# Shaping a minibinder against a folate-pathway kinase

An arginine projects from a helix of 2-amino-4-hydroxy-6-hydroxymethyldihydropteridine diphosphokinase, offering a binder both a charged tip and a hydrocarbon stem. Near it on this target lie two alanines, a short strand and a loop bearing a phenylalanine.

Target sequence: MTHKALADLFESLTSCEPEGLQAQPISAVLLALGSNHDADIHLPRVRKCLANLGDITLSTAFQNPDFTATMELPKPDYTNQCVYLSLATPITLQELQQTFKQFECECERQRLTELPTGIKQVTMDIDILLVKLAKKNSLSKNKEFEWSKWITMADRHPFKAHERAGIEELKAGIDSV

Starting sequence of the 75-residue minibinder: MLSRYRFYARDPAFARVLEAAFDMIIEEARREGVSEFSLEGFVEKLERFMGIDLSRYSSGELRELFEAFLDYVAQ

Predicted structure:
Amino acid sequence: MTHKALADLFESLTSCEPEGLQAQPISAVLLALGSNHDADIHLPRVRKCLANLGDITLSTAFQNPDFTATMELPKPDYTNQCVYLSLATPITLQELQQTFKQFECECERQRLTELPTGIKQVTMDIDILLVKLAKKNSLSKNKEFEWSKWITMADRHPFKAHERAGIEELKAGIDSV
Amino acid sequence: MLSRYRFYARDPAFARVLEAAFDMIIEEARREGVSEFSLEGFVEKLERFMGIDLSRYSSGELRELFEAFLDYVAQ
Repeated sequence: MTHKALADLFESLTSCEPEGLQAQPISAVLLALGSNHDADIHLPRVRKCLANLGDITLSTAFQNPDFTATMELPKPDYTNQCVYLSLATPITLQELQQTFKQFECECERQRLTELPTGIKQVTMDIDILLVKLAKKNSLSKNKEFEWSKWITMADRHPFKAHERAGIEELKAGIDSV
Repeated sequence: MLSRYRFYARDPAFARVLEAAFDMIIEEARREGVSEFSLEGFVEKLERFMGIDLSRYSSGELRELFEAFLDYVAQ
């Protein structure tokens, strides 16, 4: 995908605050995963949990230096990876957010048993970047067709550069439906 | 010029992240109607789009990165 084509895609997408979509059934999501603590343990665990909800496709896992280190301590590198998740059964955005929060909390519980002191750590963040609404019954008109496409989460836009790079890799999955 | 910033990144995957950030800076400048880039404006946007703090880097390092960005824009 060219850089111009991805920019045109984002400009054409509807953007919504998550609060406006809470009860809406979701058929697919594009997620950003991030960790700077035991990522080699937590990322595979979360990806396995996500795979239980449906079919996943992964972007490259980007090893990004954490340039926000404090003046006194260097921080560990972040591992960032985007995930396209096609849900086996549509669930609401609210249910997805609760499920992903639970996955994050389970990683945090394991971190507390292993935590070195004095370093701020991000065990796992799971952020929803884009959602695809589940199709409604066939009586819907052109407006429902437009909503069957992807919606950008307004609280996450503009995306970070690593998120944009991951979305670019996964774009074929977004367009194939 | 592109090889210079990709040498800086060393990791091809990170080079793609940096290119995405450069594209986002160009796109925002286009929306704003800006025709010229400044070092200060570039650094502010780079920090925002990459989600990092660049205050720990020397002015020389940031100027080299800015020159790589300008080469990227010129292609």

All structures and binding outcomes described here were computed, not measured.

In the starting model, the binder's first helix ran from the target's strand at F62 past A161 to that arginine, R164. F49, on the binder's second helix, shared a backbone hydrogen bond with target A161, and the binder loop that follows rested against target F67. Each step was applied to the running best and compared with it.

## The first helix, from its middle to the target's strand

Step 1 was A21Y, at a binder alanine that only grazed target A161. The modelled interaction became much weaker, and the variant could not be placed reliably. With no contacts to inspect, crowding by the much larger tyrosine ring is only a plausible guess.

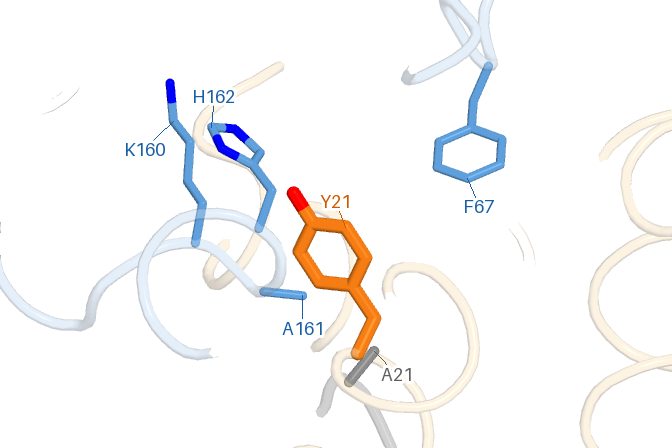
Binder change A21Y, with the old side chain in gray, the new one in orange, and target F67, K160, A161 and H162 in blue. These views use one predicted model apiece and draw its polar contacts as dashes; the discussion ignores those that don't recur across predictions.

In step 2, R16Q replaced a binder arginine that hydrogen-bonded to target T60 and formed a salt bridge with E169. The strength of the modelled interaction hardly moved, so R16 stayed. Glutamine lay against target F62 and hydrogen-bonded to E169, apparently an even trade.

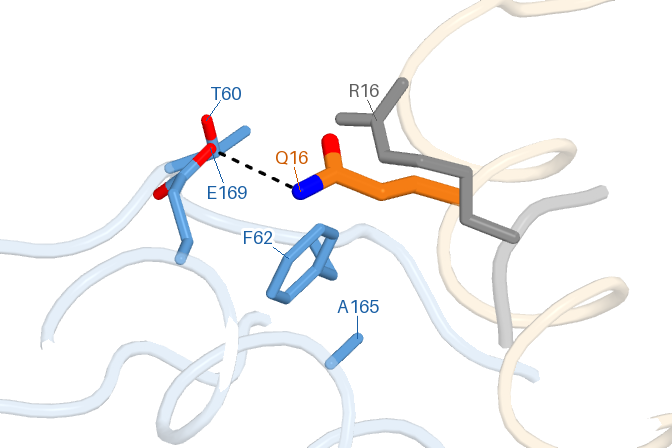
Binder change R16Q beside target T60, F62, A165 and E169.

Binder A13, which rested on target F62, became threonine in step 3. This strengthened the modelled interaction, and A13T entered the running best. Threonine touched both T60 and F62 of the target and hydrogen-bonded to the backbone of Q63. Its methyl and hydroxyl groups probably suit a strand that presents an aromatic ring next to an available backbone partner.

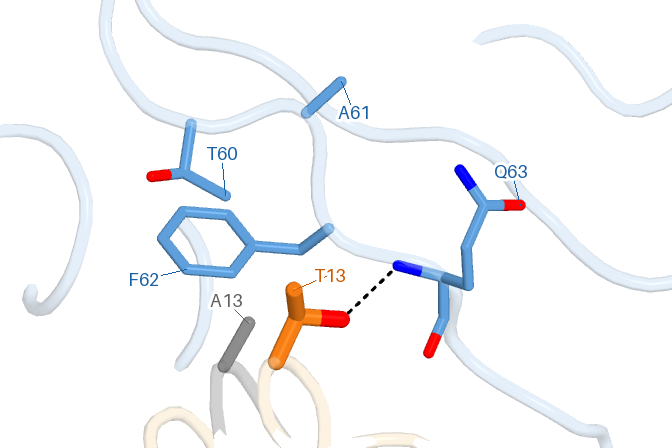
Binder change A13T against target T60, A61, F62 and Q63.

## The patch around target A161

Step 4, M24Q, exchanged a binder methionine lying across target A161 and R164 for a polar residue of similar length. The modelled interaction weakened sharply, leaving no dependable bound arrangement. In this background, the helix may have needed the methionine's nonpolar contact to stay seated.

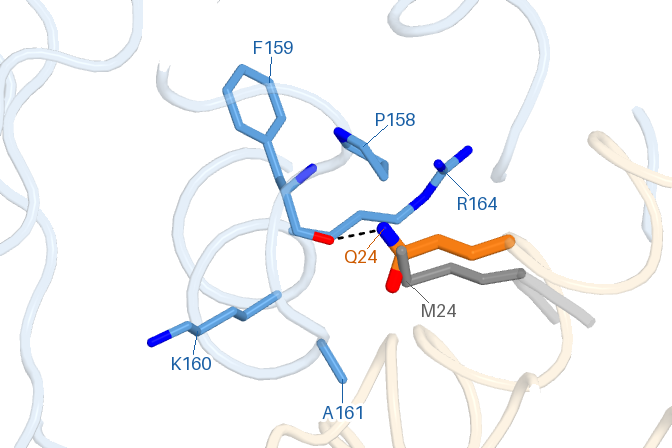
Binder change M24Q near target F159, K160, A161 and R164.

The same methionine, still on target A161 and R164, was changed in step 5 by M24L. A weaker modelled interaction resulted. Leucine reached both partners, but binder T13 lost its hydrogen bond to target Q63, suggesting that the branched side chain shifted the helix enough to matter three turns away.

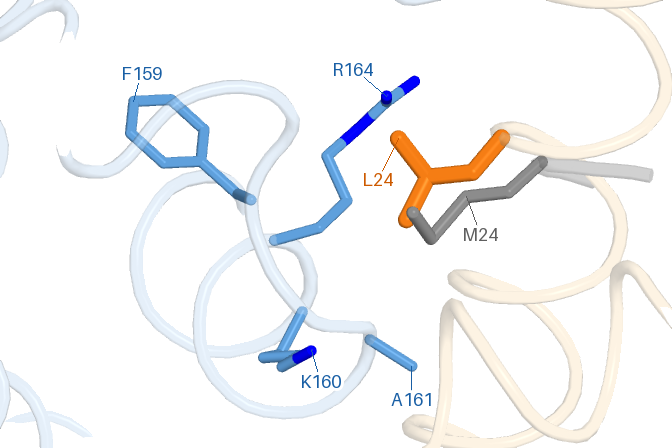
Binder change M24L with target F159, K160, A161 and R164.

Step 6 combined V17R/Y57M. Binder V17 sat among target F62, A161 and H162, while Y57, in the binder's loop, leaned on target F67. The pair made the modelled interaction far weaker, and no trustworthy pose emerged. Forcing a long, charged arginine into the valine's snug site is a likely cause, though the two changes were not separated.

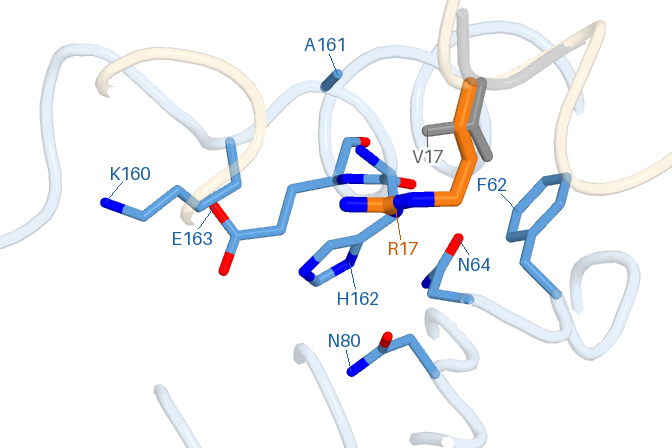
Binder change V17R, overlaid on the earlier design's pose, among target F62, A161 and H162.

## Along the target's strand

In step 7, T13L removed the binder threonine that touched target T60 and F62 and bonded to the Q63 backbone. The modelled interaction lost much of its strength. Leucine retained only the contact with target T60. Since alanine had also lacked a hydroxyl yet reached target F62, excess bulk probably compounded the missing hydrogen bond.

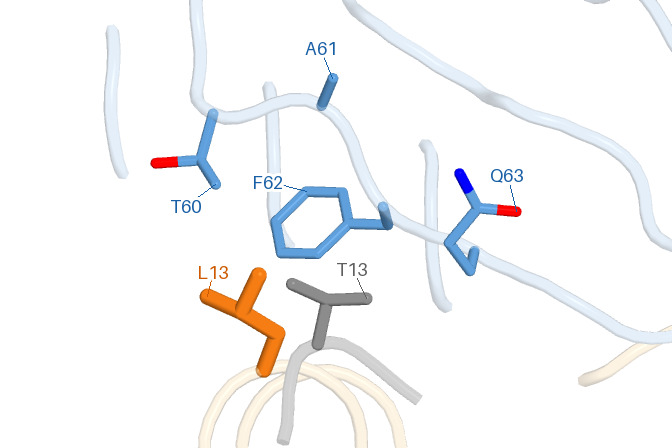
Binder change T13L alongside target T60, F62 and Q63.

Step 8 was F14L/R56L. The ring of binder F14 lay against target P65 and F67, whereas binder R56, in the loop, just brushed target T68. The modelled interaction came out weaker. L14 only skimmed target Q63 and N64, and L56 scarcely reached target F67. Aromatic rings stack well against proline and phenylalanine, so losing F14 seems the likelier cause, although it was not tested alone.

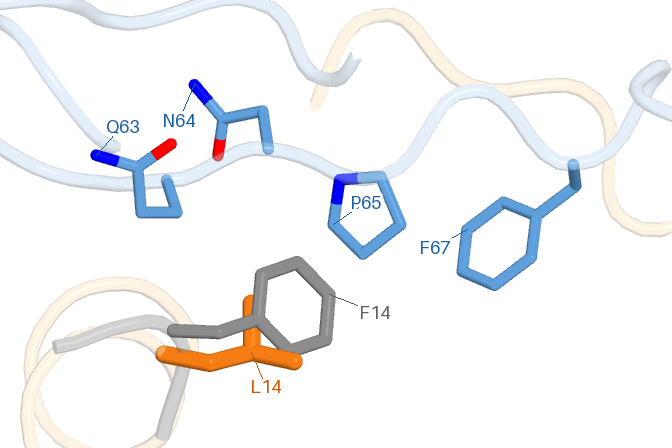
Binder change F14L near target Q63, N64, P65 and F67.

## Facing the helix that carries target R164

Step 9 introduced A20V/M24Q, one turn apart on the binder's first helix. Both original residues touched target A161 and R164, and A20 also met target A165. Together the changes gave a stronger modelled interaction, and both joined T13 in the running best. V20 kept the alanine's partners, while Q24 lay along target R164 and hydrogen-bonded to the backbone of target F159. Binder F14 also gained contact with target N64.

Only the valine distinguished this design from that of step 4. Its extra nonpolar bulk may have replaced packing lost with the methionine, steadying the helix so that glutamine could bond. A20V was never tried alone, so whether Q24 improved on methionine remained unknown.

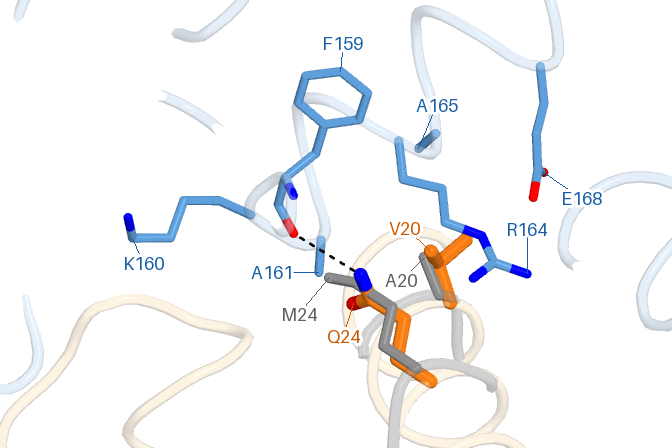
Binder changes A20V/M24Q facing target F159, A161, R164 and A165.

R10K/V20D, in step 10, altered a binder loop arginine with no consistent partner and the valine resting on target A161, R164 and A165. The modelled interaction was greatly weakened, with no reliable placement of the binder. Burying aspartate's charge against two alanines probably cost more than the nearby target arginine could repay, though a share for R10K cannot be excluded.

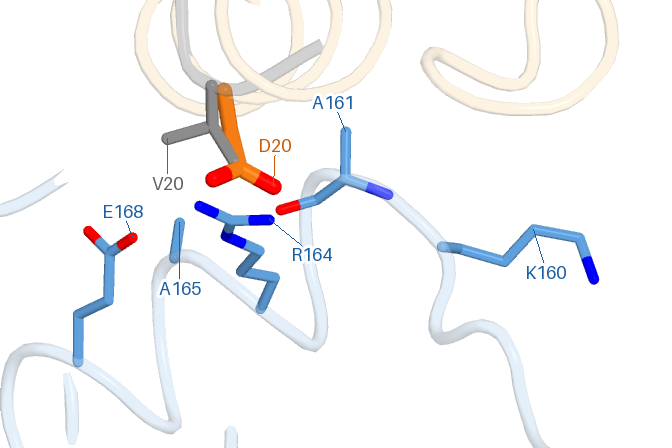
Binder change V20D, overlaid on the earlier design's pose, near target A161, R164, A165 and E168.

Step 11 repeated A21Y in the new background, where the binder alanine still only grazed target A161. Once more the modelled interaction was much weaker and the pose uncertain. A residue that makes little contact may nonetheless have little room to grow.

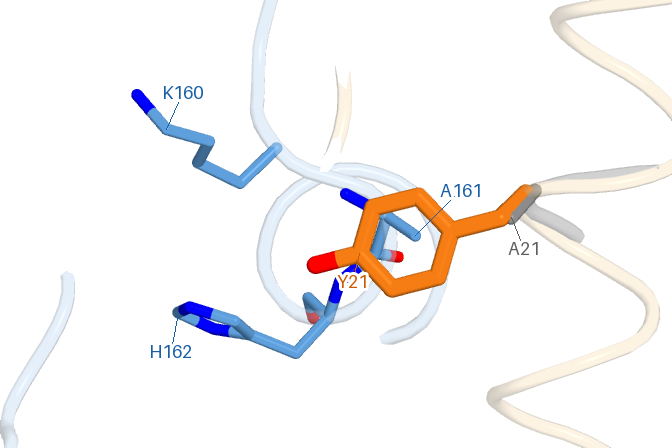
Binder change A21Y, overlaid on the earlier design's pose, beside target K160, A161 and H162.

In step 12, Q24R replaced the binder glutamine that bonded to the target's F159 backbone and lay along R164. The modelled interaction weakened severely. The hydrogen bond vanished, R24 brought a positive charge close to target R164, and binder E27 lost its salt bridge to that arginine, ending up near the acidic target D8. Repulsion at both spots probably outweighed the new contacts of binder R10 with target P65 and binder R56 with target T68.

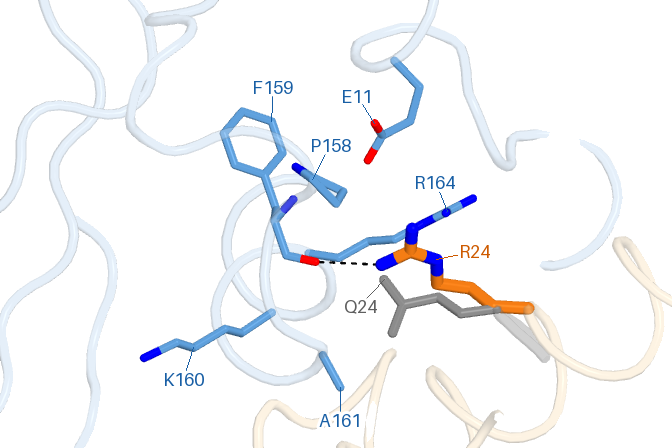
Binder change Q24R among target E11, F159, A161 and R164.

Step 13 paired E27R/G51L. Binder E27 touched target A7 and formed the salt bridge with R164, while G51, in the binder's loop, hardly met target K160. The result was a far weaker modelled interaction. R27 contacted target L6 and paired with D8, but sat close to the positive R164. L51 rested on target K160, to which binder R48 gained a backbone hydrogen bond, and binder R16 lost its packing against target E169. Turning attraction to R164 into repulsion may have outweighed these gains, but neither change was isolated.

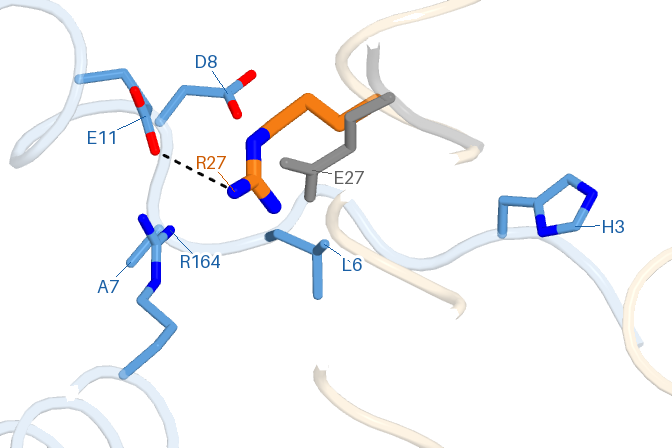
Binder change E27R with target L6, A7, D8 and R164.

With Q24V, step 14 returned to the binder glutamine that engaged the target's F159 backbone and R164. The strength of the modelled interaction fell steeply. Valine still touched target R164, but its side chain cannot hydrogen-bond. Binder E27 again traded its salt bridge for proximity to target D8, and binder R16 lost packing on target E169. Position 24 seems to need an uncharged side chain with reach and flexibility.

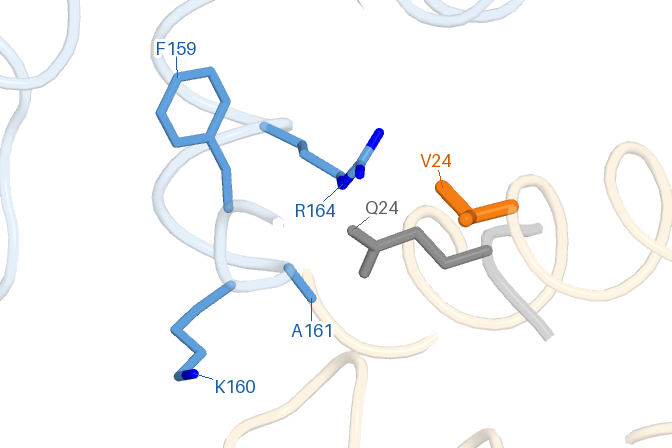
Binder change Q24V next to target F159, K160, A161 and R164.

Step 15, E27V, removed the binder glutamate that touched target A7 and paired with R164. The modelled interaction got weaker. Valine made only glancing contact with target A7, though binder I26 now met target H3. The loss was smaller than in step 13, consistent with a missing salt bridge costing less than a reversed charge.

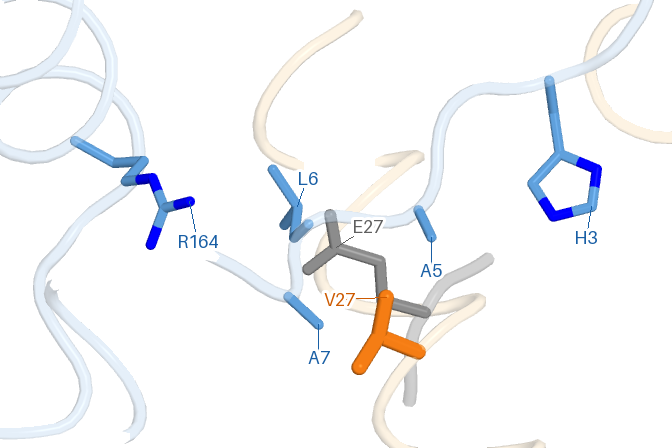
Binder change E27V near target H3, A7 and R164.

## Where the binder's loop meets the target's loop

In step 16, R56K changed a binder arginine at the fringe of target T68 and A69. The modelled interaction was essentially unchanged, and the running best kept R56. Lysine brushed target T68, while binder R10 gained packing on target P65 and binder R16 lost it on target E169. This loosely engaged position apparently accepted either positive residue.

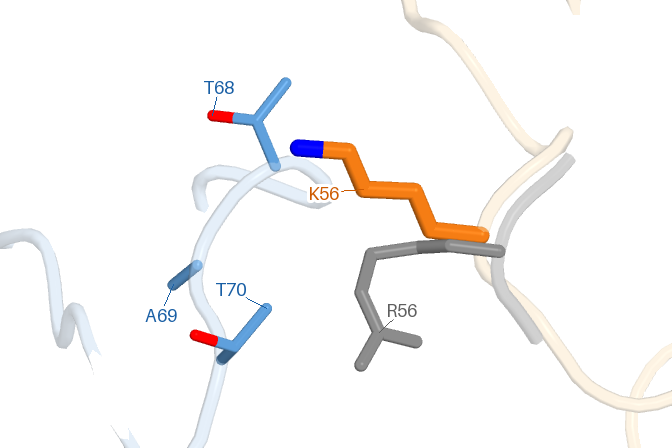
Binder change R56K beside target T68, A69 and T70.

Step 17 was Y57R, at the binder tyrosine leaning on target F67. The modelled interaction grew stronger, and the change was kept. Arginine hydrogen-bonded to the backbone of target F67 and A69, and binder D53 and R56 settled against target T68. Its guanidinium group can donate to several backbone carbonyls at once, which probably drew the loops together.

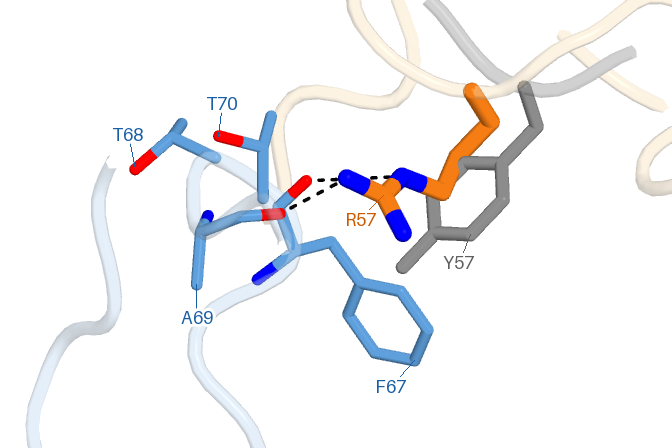
Binder change Y57R with target F67, T68, A69 and T70.

## The interface as a whole

The best design overall carried A13T/A20V/M24Q/Y57R, and its modelled interaction was much stronger than that of the start, with a confidently predicted interface.

Final sequence: MLSRYRFYARDPTFARVLEVAFDQIIEEARREGVSEFSLEGFVEKLERFMGIDLSRRSSGELRELFEAFLDYVAQ

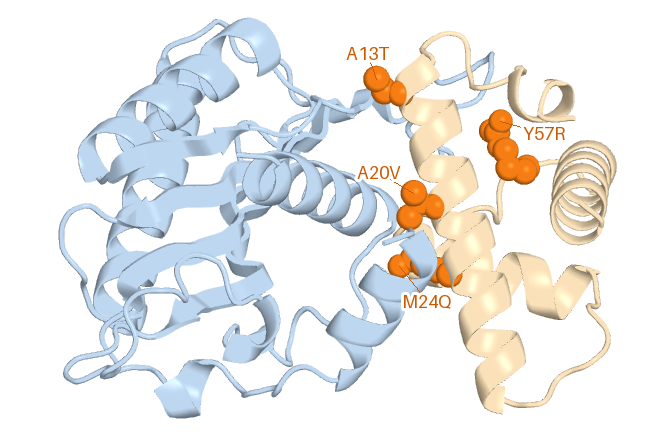
The final complex, with the target in pale blue, the binder in pale orange and side chains that differ from the start as orange spheres.

The predictions favor a binder helix with compact nonpolar residues at its center: V17 among target F62, A161 and H162, and V20 against target A161, R164 and A165. They also appear to favor an aromatic residue at binder position 14, over target P65 and F67. Around this core, the preferred side chains bond to the target's backbone: threonine at 13 to Q63, glutamine at 24 to F159 (provided valine occupies 20), and arginine at 57 to F67 and A69. Binder F49 adds its backbone bond to target A161, and an acidic residue at binder position 27 complements target R164.

On the binder, the models argue against bulky residues at 13 and 21, branched ones at 24, probably any charge at 17 or 20, and positive charge at 24 or 27, where it would face the target's R164.